# Fitting a nanobody to a DUF29 family protein

The target is a DUF29 family protein from Cyanophyceae, or possibly one domain of it: MSWVSILLNYGNTRILLLHLIKQQAENRTTRSWEVSIRNSVREIQRENKRRQAGGYYLAPEELLEILAEAYLNAIDEASLEVEEGRYEAQELEKLVNQEKIINRALTLILPGESS

The starting binder is a nanobody (VHH): QVQLQESGGGLVQAGGSLRLSCAASERLDEFFFWGWFRQAPGREREFLAQIGTDGGSRYYAESVKDRTTISRDNAKNTVYLEMNNLNADDTGIYFCAAFRLSGSGSGEVYRYWGQGTQVTVSS

Modelled complex:
């Protein structure tokens, strides 16, 4: 089966990105946001492992593409929440750095070893 | 357009070590990820390792992580792969790759691949 129709826990991917967007847009964090991030990452990692019997099946660049797609929905949702809905999605997109947010999400999902 | 060039392939003795290099034609910014892949005859391309351009995060495929190291030299625009304790199953074409999310906001991922270098493990 092609990963194009992948169900790599799309909901948890969106939730992860939502909270990373909020952290950057408001330049702060809360314990609730940290818990949501941690839980979303765990669920994504758990599904990846189940699909590969102890290894990740999805190549990192494919995961990057999935994150980019989910980001479009996450930014819309974040626009309703950041500063109590102050910004339209297009305005919020200019206030945050998509590249940094997606790359951080990738690193959280595929944590390496610090050297 | 980024171009990647692998080197260091060839014939390797079983039990020996593989040391590959991949040079980029231009400096890659902090948003690139470098990766190594391989493809054995009749099999699909297999992910081996990745490293961010900042050198911080290194991620390895579980099947090879105990004997594989990815590293980089920013001054040389080069990424390296070391793999120890080779066996016949490690024979294949090894590819260097670089990936970057476009900065356009479209969600597009730019993918750059090297030509590949043959590695053959002798018994």
């Amino acid at each position: 089966m092609s990963w194009v129709s992948i169900l790599l826990n799309y909901g948890n991917t969106r939730i992860l990105l939502l909270h990373l967007i909020k952290q950057q847009a408001e330049n702060r964090t809360t314990r609730s946001w940290e818990v949501s991030i941690r839980n979303s990452v765990r669920e994504i990692q758990r599904e990846n492992k189940r699909r590969q019997a102890g290894g990740y099946y999805l190549a990192p660049e494919e995961l990057l593409e999935i994150l980019a797609e989910a980001y479009l929905n996450a930014i819309d949702e974040a626009s309703l929440e950041v500063e109590e809905g102050r910004y339209e999605a297009q305005e919020l997109e200019k206030l945050v750095n998509q590249e940094k947010i997606i790359n951080r999400a990738l690193t959280l999902i595929l944590p390496g070893e610090s050297s | 357009q980024v171009q990647l060039q692998e080197s260091g392939g060839g014939l390797v003795q079983a039990g020996g070590s593989l040391r590959l290099s991949c040079a980029a034609s231009e400096r890659l910014d902090e948003f690139f990820f470098w990766g190594w892949f391989r493809q054995a005859p009749g099999r699909e391309r297999e992910f081996l390792a990745q490293i961010g351009t900042d050198g911080g995060s290194r991620y390895y495929a579980e099947s090879v992580k105990d004997r594989t190291t990815i590293s980089r030299d920013n001054a040389k625009n080069t990424v390296y792969l070391e793999m120890n304790n080779l066996n016949a199953d490690d024979t294949g074409i090894y590819f260097c790759a670089a990936f970057r999310l476009s900065g356009s906001g479209s969600g597009e991922v730019y993918r750059y691949w090297g030509q590949g270098t043959q590695v053959t493990v002798s018994s």

The starting site spans the target's helical stretches around Pro60 to Glu65 and Glu99 to Leu106, and reaches its C-terminal tail. It mixes hydrophobic side chains with glutamates, and the binder meets it with all three CDR loops and some framework.

All structures and changes in binding here are computed, and none is confirmed by experiment. Each variant is built on, and compared with, the best design so far, called the template. Numbering is sequential along each chain, with no antibody scheme.

## The loops facing the target's helices

Problem: What does serine in place of Arg111, in CDR3, do?

Solution: Predicted binding is greatly reduced. Arg111 lies against the target's Glu61 and forms a salt bridge with its Glu65, whereas the serine variant cannot be placed reliably. Short, neutral serine probably lacks the reach and charge that this acidic patch needs.

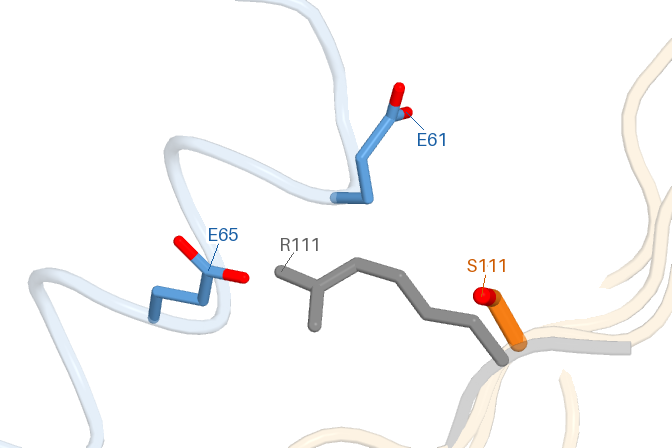
Serine in place of Arg111 near Glu61 and Glu65, with the old side chain gray, the new one orange and target residues blue. The close-ups each come from a single predicted structure, whose polar contacts are dashed; the text counts only contacts that most of the models share.

Problem: How does leucine in place of Phe31, in CDR1, fare?

Solution: The modelled interface improves, and this becomes the template. Phe31 rests on the target's Glu99 and Lys100; leucine keeps Glu99 and hydrogen-bonds through its backbone to the target's Asn103. The binder's Gly56 and Phe99 also gain contacts, although its Arg100 loses a salt bridge to Glu99. The smaller side chain may let the loop settle closer.

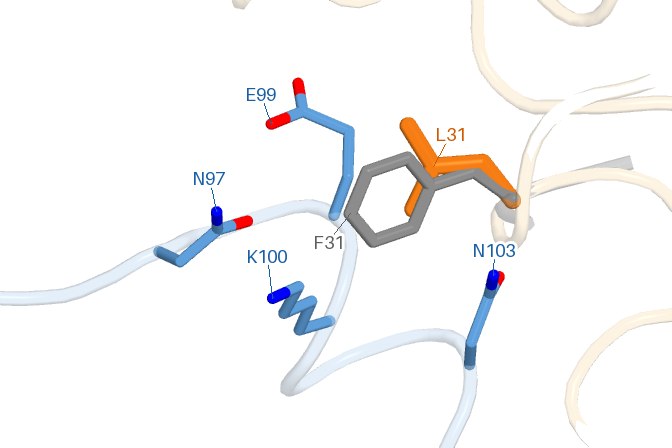
Leucine in place of Phe31, with the target's Glu99, Lys100 and Asn103.

Problem: What about threonine in place of the neighbouring Phe32?

Solution: The predicted loss is large. Neither residue has a lasting target contact, yet the binder shifts and Leu31 loses its new hydrogen bond. The ring may support the loop's shape, though direct contacts do not explain the result.

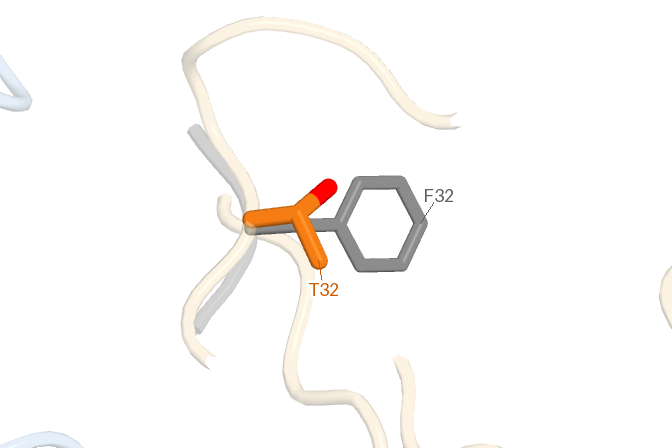
Threonine in place of Phe32, with the old binder laid onto the new pose and no target residue close enough to draw.

Problem: What happens with leucine in place of Gly52, in CDR2?

Solution: The modelled interface deteriorates sharply. Glycine makes no regular contact, and with leucine no dependable binding pose emerges. In this template, the added bulk may have nowhere to go.

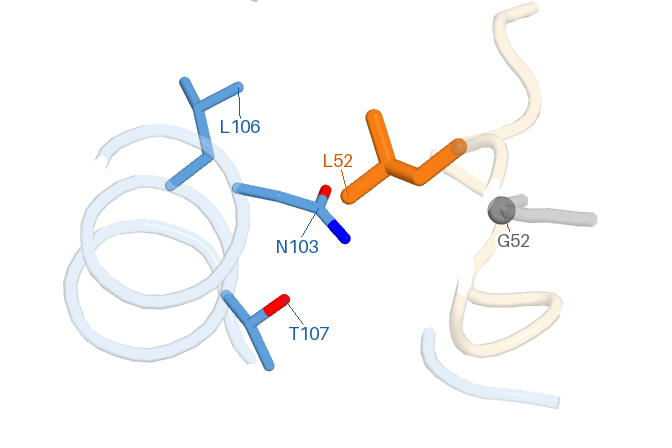
Leucine in place of Gly52, with the target's Asn103, Leu106 and Thr107.

Problem: How does leucine in place of Phe33, in CDR1, compare?

Solution: Predicted binding is improved, and the edit is kept. Phe33 leans on the target's Asn103 and Leu106, but leucine meets its Pro60, Glu61 and Leu64 as the binder shifts. The binder's Phe37 and Phe47 gain packing and its Gln50 hydrogen-bonds to Glu61, while the bonds from Leu31 and Gly56 disappear. The benefit seems to lie in a closer fit around the target's Pro60 and Glu61.

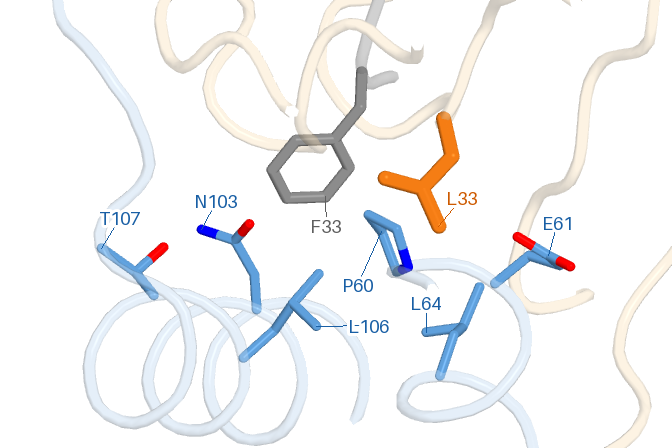
Leucine in place of Phe33, with the target's Pro60, Glu61, Leu64, Asn103 and Leu106.

Problem: What follows from proline in place of Gly107, in CDR3?

Solution: A large predicted loss follows. Glycine only grazes the target, while proline presses against its Ala68, Glu69 and Leu72. However, the binder moves and Leu33 loses its hold. A stiffer loop may buy local packing at the expense of the wider fit.

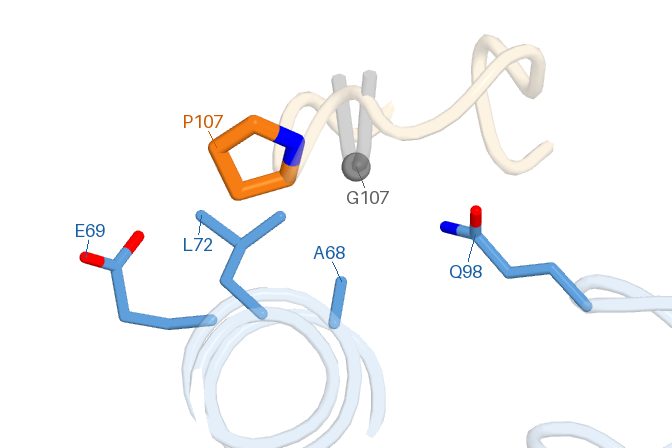
Proline in place of Gly107, with the target's Ala68, Glu69 and Leu72.

## CDR2 and the target's C-terminal end

Problem: What comes of leucine in place of Gly52 together with glutamate in place of Asp54?

Solution: The predicted gain is large, and both edits enter the template. Leu52 rests on the target's Leu106, a contact glycine lacks. Asp54 only brushes the target, but the longer glutamate forms a salt bridge with its Lys100 and a backbone hydrogen bond to its Asn103. The binder's Phe32 now engages the target's Leu64, Glu99 and Ile102, while Leu31, Leu33 and Thr53 give up contacts.

Why does Leu52 fit now? Glu54 may help, or Leu33 may have made room, since the earlier template's Phe33 lay against the same Leu106. Neither edit can be credited alone.

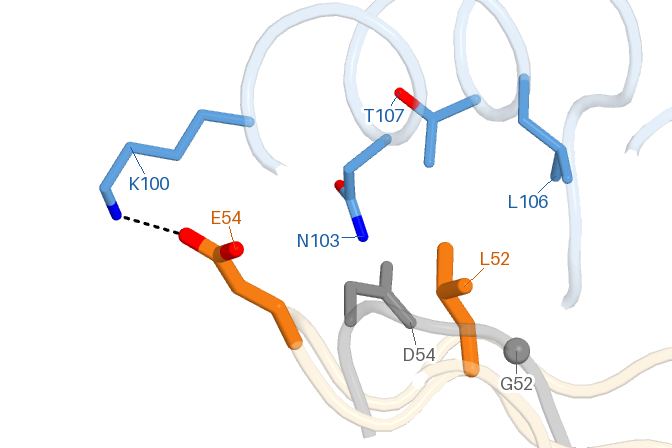
Leucine in place of Gly52 and glutamate in place of Asp54, with the target's Lys100, Asn103 and Leu106.

Problem: What does asparagine in place of Gly55 bring?

Solution: Predicted binding is reduced. Asparagine adds only a glancing contact with the target's Thr107, and Phe32 loses its new packing, despite contacts regained by the binder's Leu31, Leu33 and Arg100. Glycine may allow a turn that suits this arrangement.

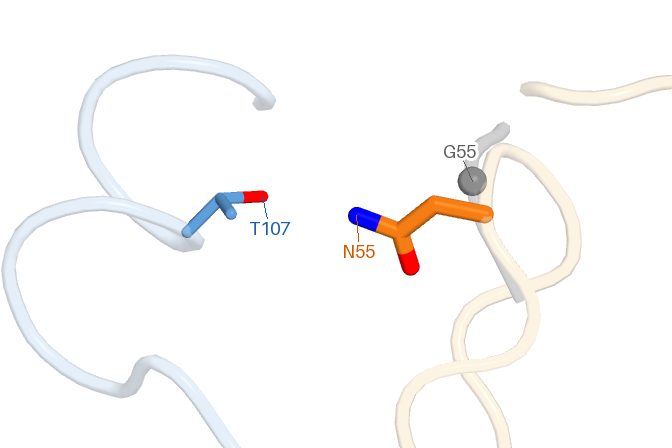
Asparagine in place of Gly55, with the target's Thr107.

Problem: How do phenylalanine in place of Gln50 and glycine in place of Arg58 fare together?

Solution: The modelled interface deteriorates greatly. Gln50 hydrogen-bonds to the side chain and backbone of the target's Glu61; phenylalanine cannot, and retains only Pro60. Arg58 pairs backbone to backbone with the target's Glu113, whereas glycine merely skims the tail. Phe32 also loses packing. Either edit could be responsible.

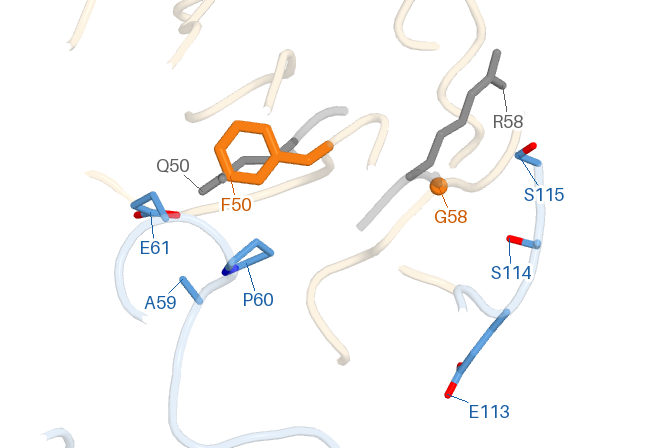
Phenylalanine in place of Gln50 and glycine in place of Arg58, with the target's Pro60, Glu61, Glu113 and Ser115.

## CDR1 and its partner loops

Problem: What does threonine in place of Phe32 do in this template?

Solution: Predicted binding again falls steeply. The ring now sits against the target's Leu64, Glu99, Ile102 and Asn103, and threonine holds none of them. The binder's Glu54 also loses its salt bridge and hydrogen bond. A large hydrophobic group seems to serve both the loop and the interface.

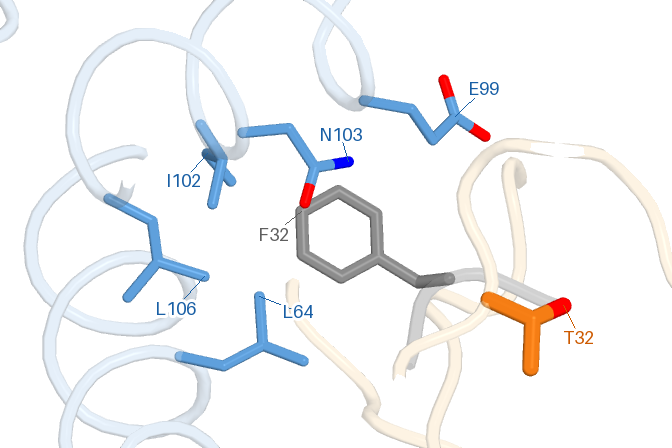
Threonine in place of Phe32, with the target's Leu64, Glu99, Ile102 and Asn103.

Problem: What about phenylalanine in place of Leu31, with lysine in place of Arg111?

Solution: Predicted binding is essentially unchanged, so the template stays. Neither residue at 31 engages the target now, which may be why leucine's earlier advantage no longer shows. Lysine preserves the salt bridge to the target's Glu65, suggesting that position 111 needs a long, positive side chain.

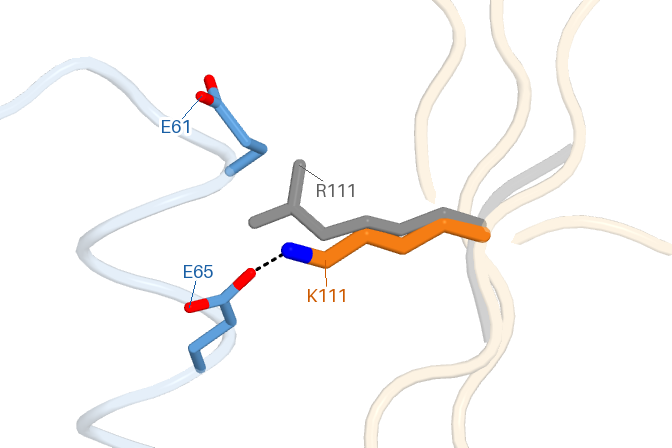
Lysine in place of Arg111, with the target's Glu61 and Glu65.

Problem: What results from valine in place of Leu33 and asparagine in place of Arg58?

Solution: There is a large predicted loss. Leu33 covers the target's Pro60 and Glu61, and Arg58 holds its tail, but the variant has no trustworthy pose. Valine may be too short, or asparagine may disturb the tail pairing; the effects cannot be separated.

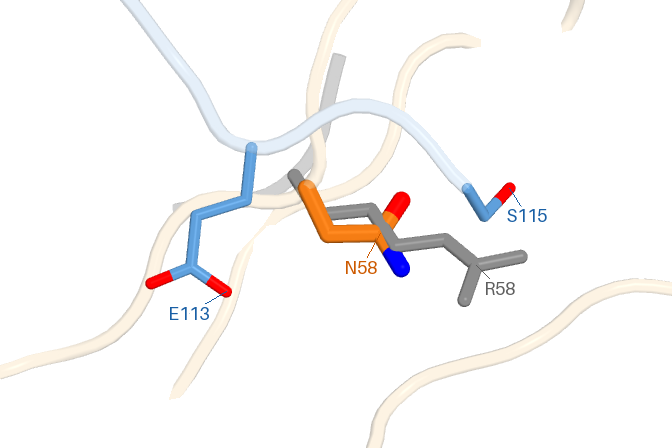
Asparagine in place of Arg58 near the target's Glu113 and Ser115, with the variant laid onto the earlier design's pose.

Problem: How does arginine in place of Ser57, in CDR2, perform?

Solution: Predicted binding holds about level, and the edit is not kept. Serine hardly reaches the target, while arginine hydrogen-bonds to the backbone of its Pro111. Leu33 gains a contact, but Gln50 loses its bond to the backbone of the target's Glu61, so the changes may cancel.

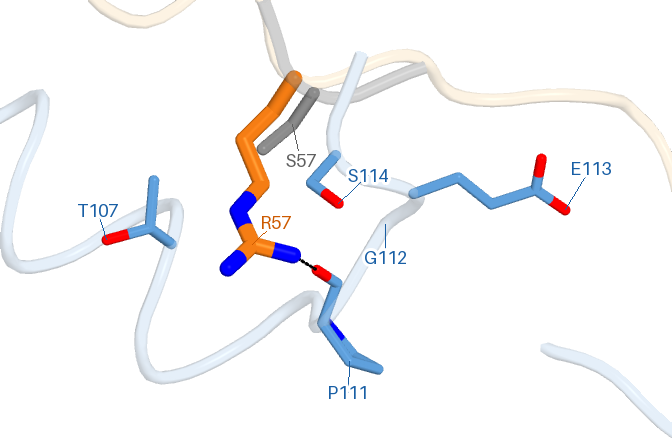
Arginine in place of Ser57, with the target's Thr107, Pro111, Gly112 and Glu113.

Problem: What happens with tyrosine in place of Phe32 and lysine in place of Phe99, in CDR3?

Solution: Predicted binding is greatly reduced. In the template, Phe32 lies between the target's Leu64 and Ile102, and Phe99 against its Glu61; the variant's placement is uncertain. Both edits put polar groups where plain rings sit, and either may be to blame.

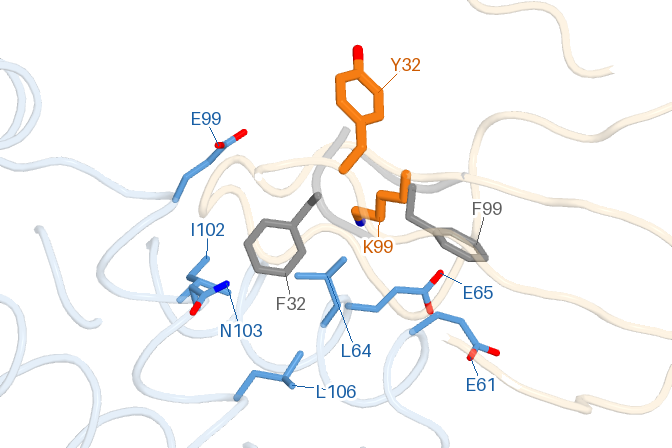
Tyrosine in place of Phe32 and lysine in place of Phe99, laid onto the earlier design's pose, with the target's Glu61, Leu64 and Ile102.

Problem: And leucine in place of Phe99, on its own?

Solution: The modelled interface deteriorates severely. The ring's contact with the target's Glu61 gives way to a complex that cannot be modelled reliably. Hydrophobicity alone appears insufficient, so the ring's size or flat shape probably matters.

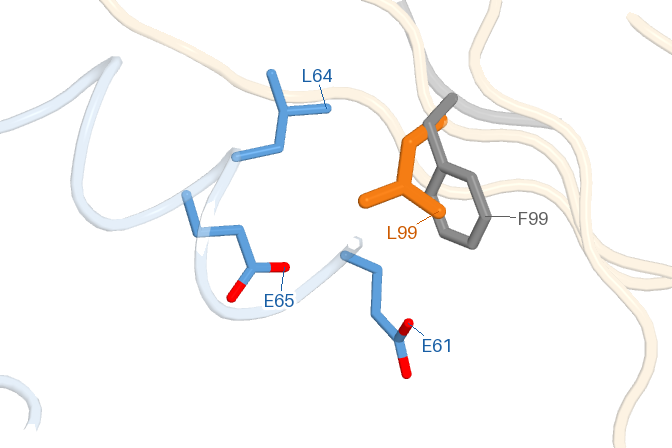
Leucine in place of Phe99, with the target's Glu61, Leu64 and Glu65.

## Side chains along the three loops

Problem: How does arginine in place of Ser57 fare alongside leucine in place of Tyr110, in CDR3?

Solution: There is no clear predicted gain or loss, and neither edit is retained. Arginine again bonds to the backbone of the target's Pro111 and now also lies against its Thr107. Neither residue at binder position 110 engages the target, which may explain the tolerance there.

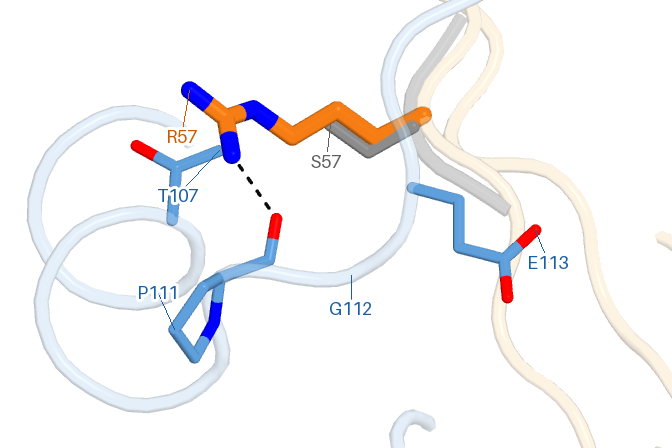
Arginine in place of Ser57, with the target's Thr107 and Pro111.

Problem: What does serine in place of Glu30, in CDR1, do?

Solution: Predicted binding is about the same, and the template stands. Neither side chain has a persistent target contact, so this charge appears dispensable.

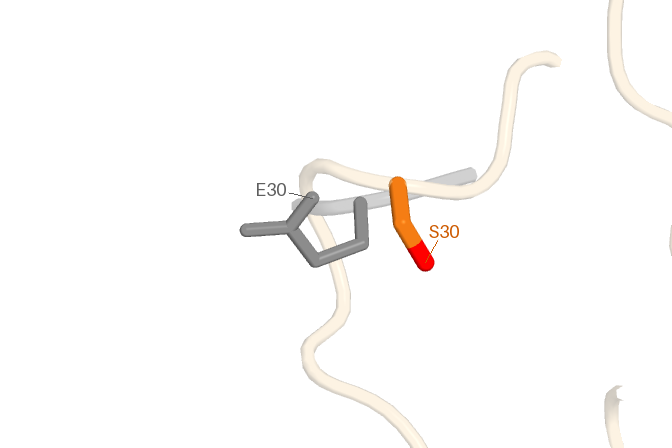
Serine in place of Glu30, with no target residue close enough to draw.

Problem: What about asparagine in place of Ser106, in CDR3?

Solution: The modelled interface is effectively unchanged, and serine stays. Both small polar residues only graze the target's Leu72, apparently contributing little.

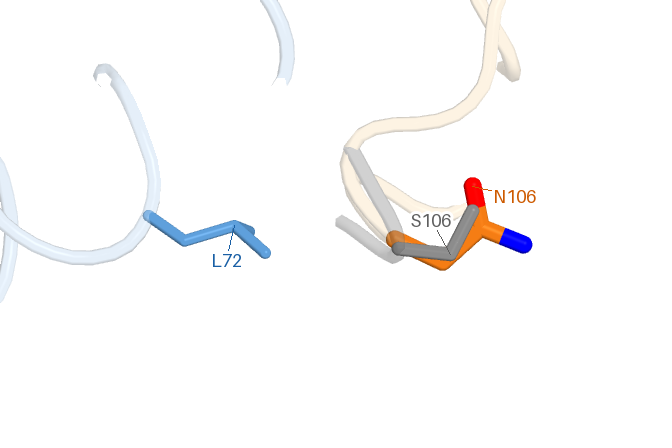
Asparagine in place of Ser106, with the target's Leu72.

## The interface as a whole

The best design carries leucine in place of Phe31, Phe33 and Gly52, and glutamate in place of Asp54. Its predicted binding is greatly improved over the start, and its interface is modelled with confidence.

Its sequence is: QVQLQESGGGLVQAGGSLRLSCAASERLDELFLWGWFRQAPGREREFLAQILTEGGSRYYAESVKDRTTISRDNAKNTVYLEMNNLNADDTGIYFCAAFRLSGSGSGEVYRYWGQGTQVTVSS

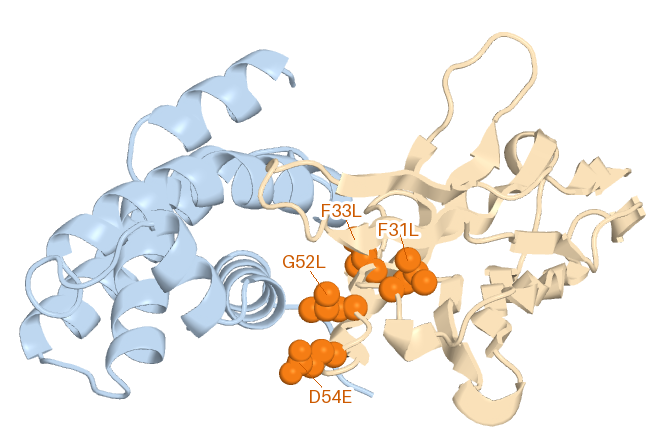
The whole final complex, with the target pale blue, the binder pale orange and side chains that differ from the start as orange spheres.

What does this target want? The predictions favor hydrophobic cover for its Pro60, Leu64, Ile102 and Leu106, supplied by the binder's Phe32, Leu33, Phe47, Leu52, Tyr59 and Leu101. Leu52 is favored only in the company of Leu33 and Glu54.

Around that cover, they favor matched polar partners: arginine or lysine at binder position 111 for the target's Glu65, glutamate at 54 for its Lys100, and Gln50 hydrogen-bonding to its Glu61, which the ring of Phe99 also covers. Arg58 pairs with the backbone of the tail, though it and Gln50 are never edited alone.

Binder positions 30, 31, 57, 106 and 110 appear tolerant in this design. The predictions argue against shrinking Phe32 or Phe99, removing the positive charge at 111, or replacing Gly55 or Gly107 for a new local contact that unsettles the packing of CDR1.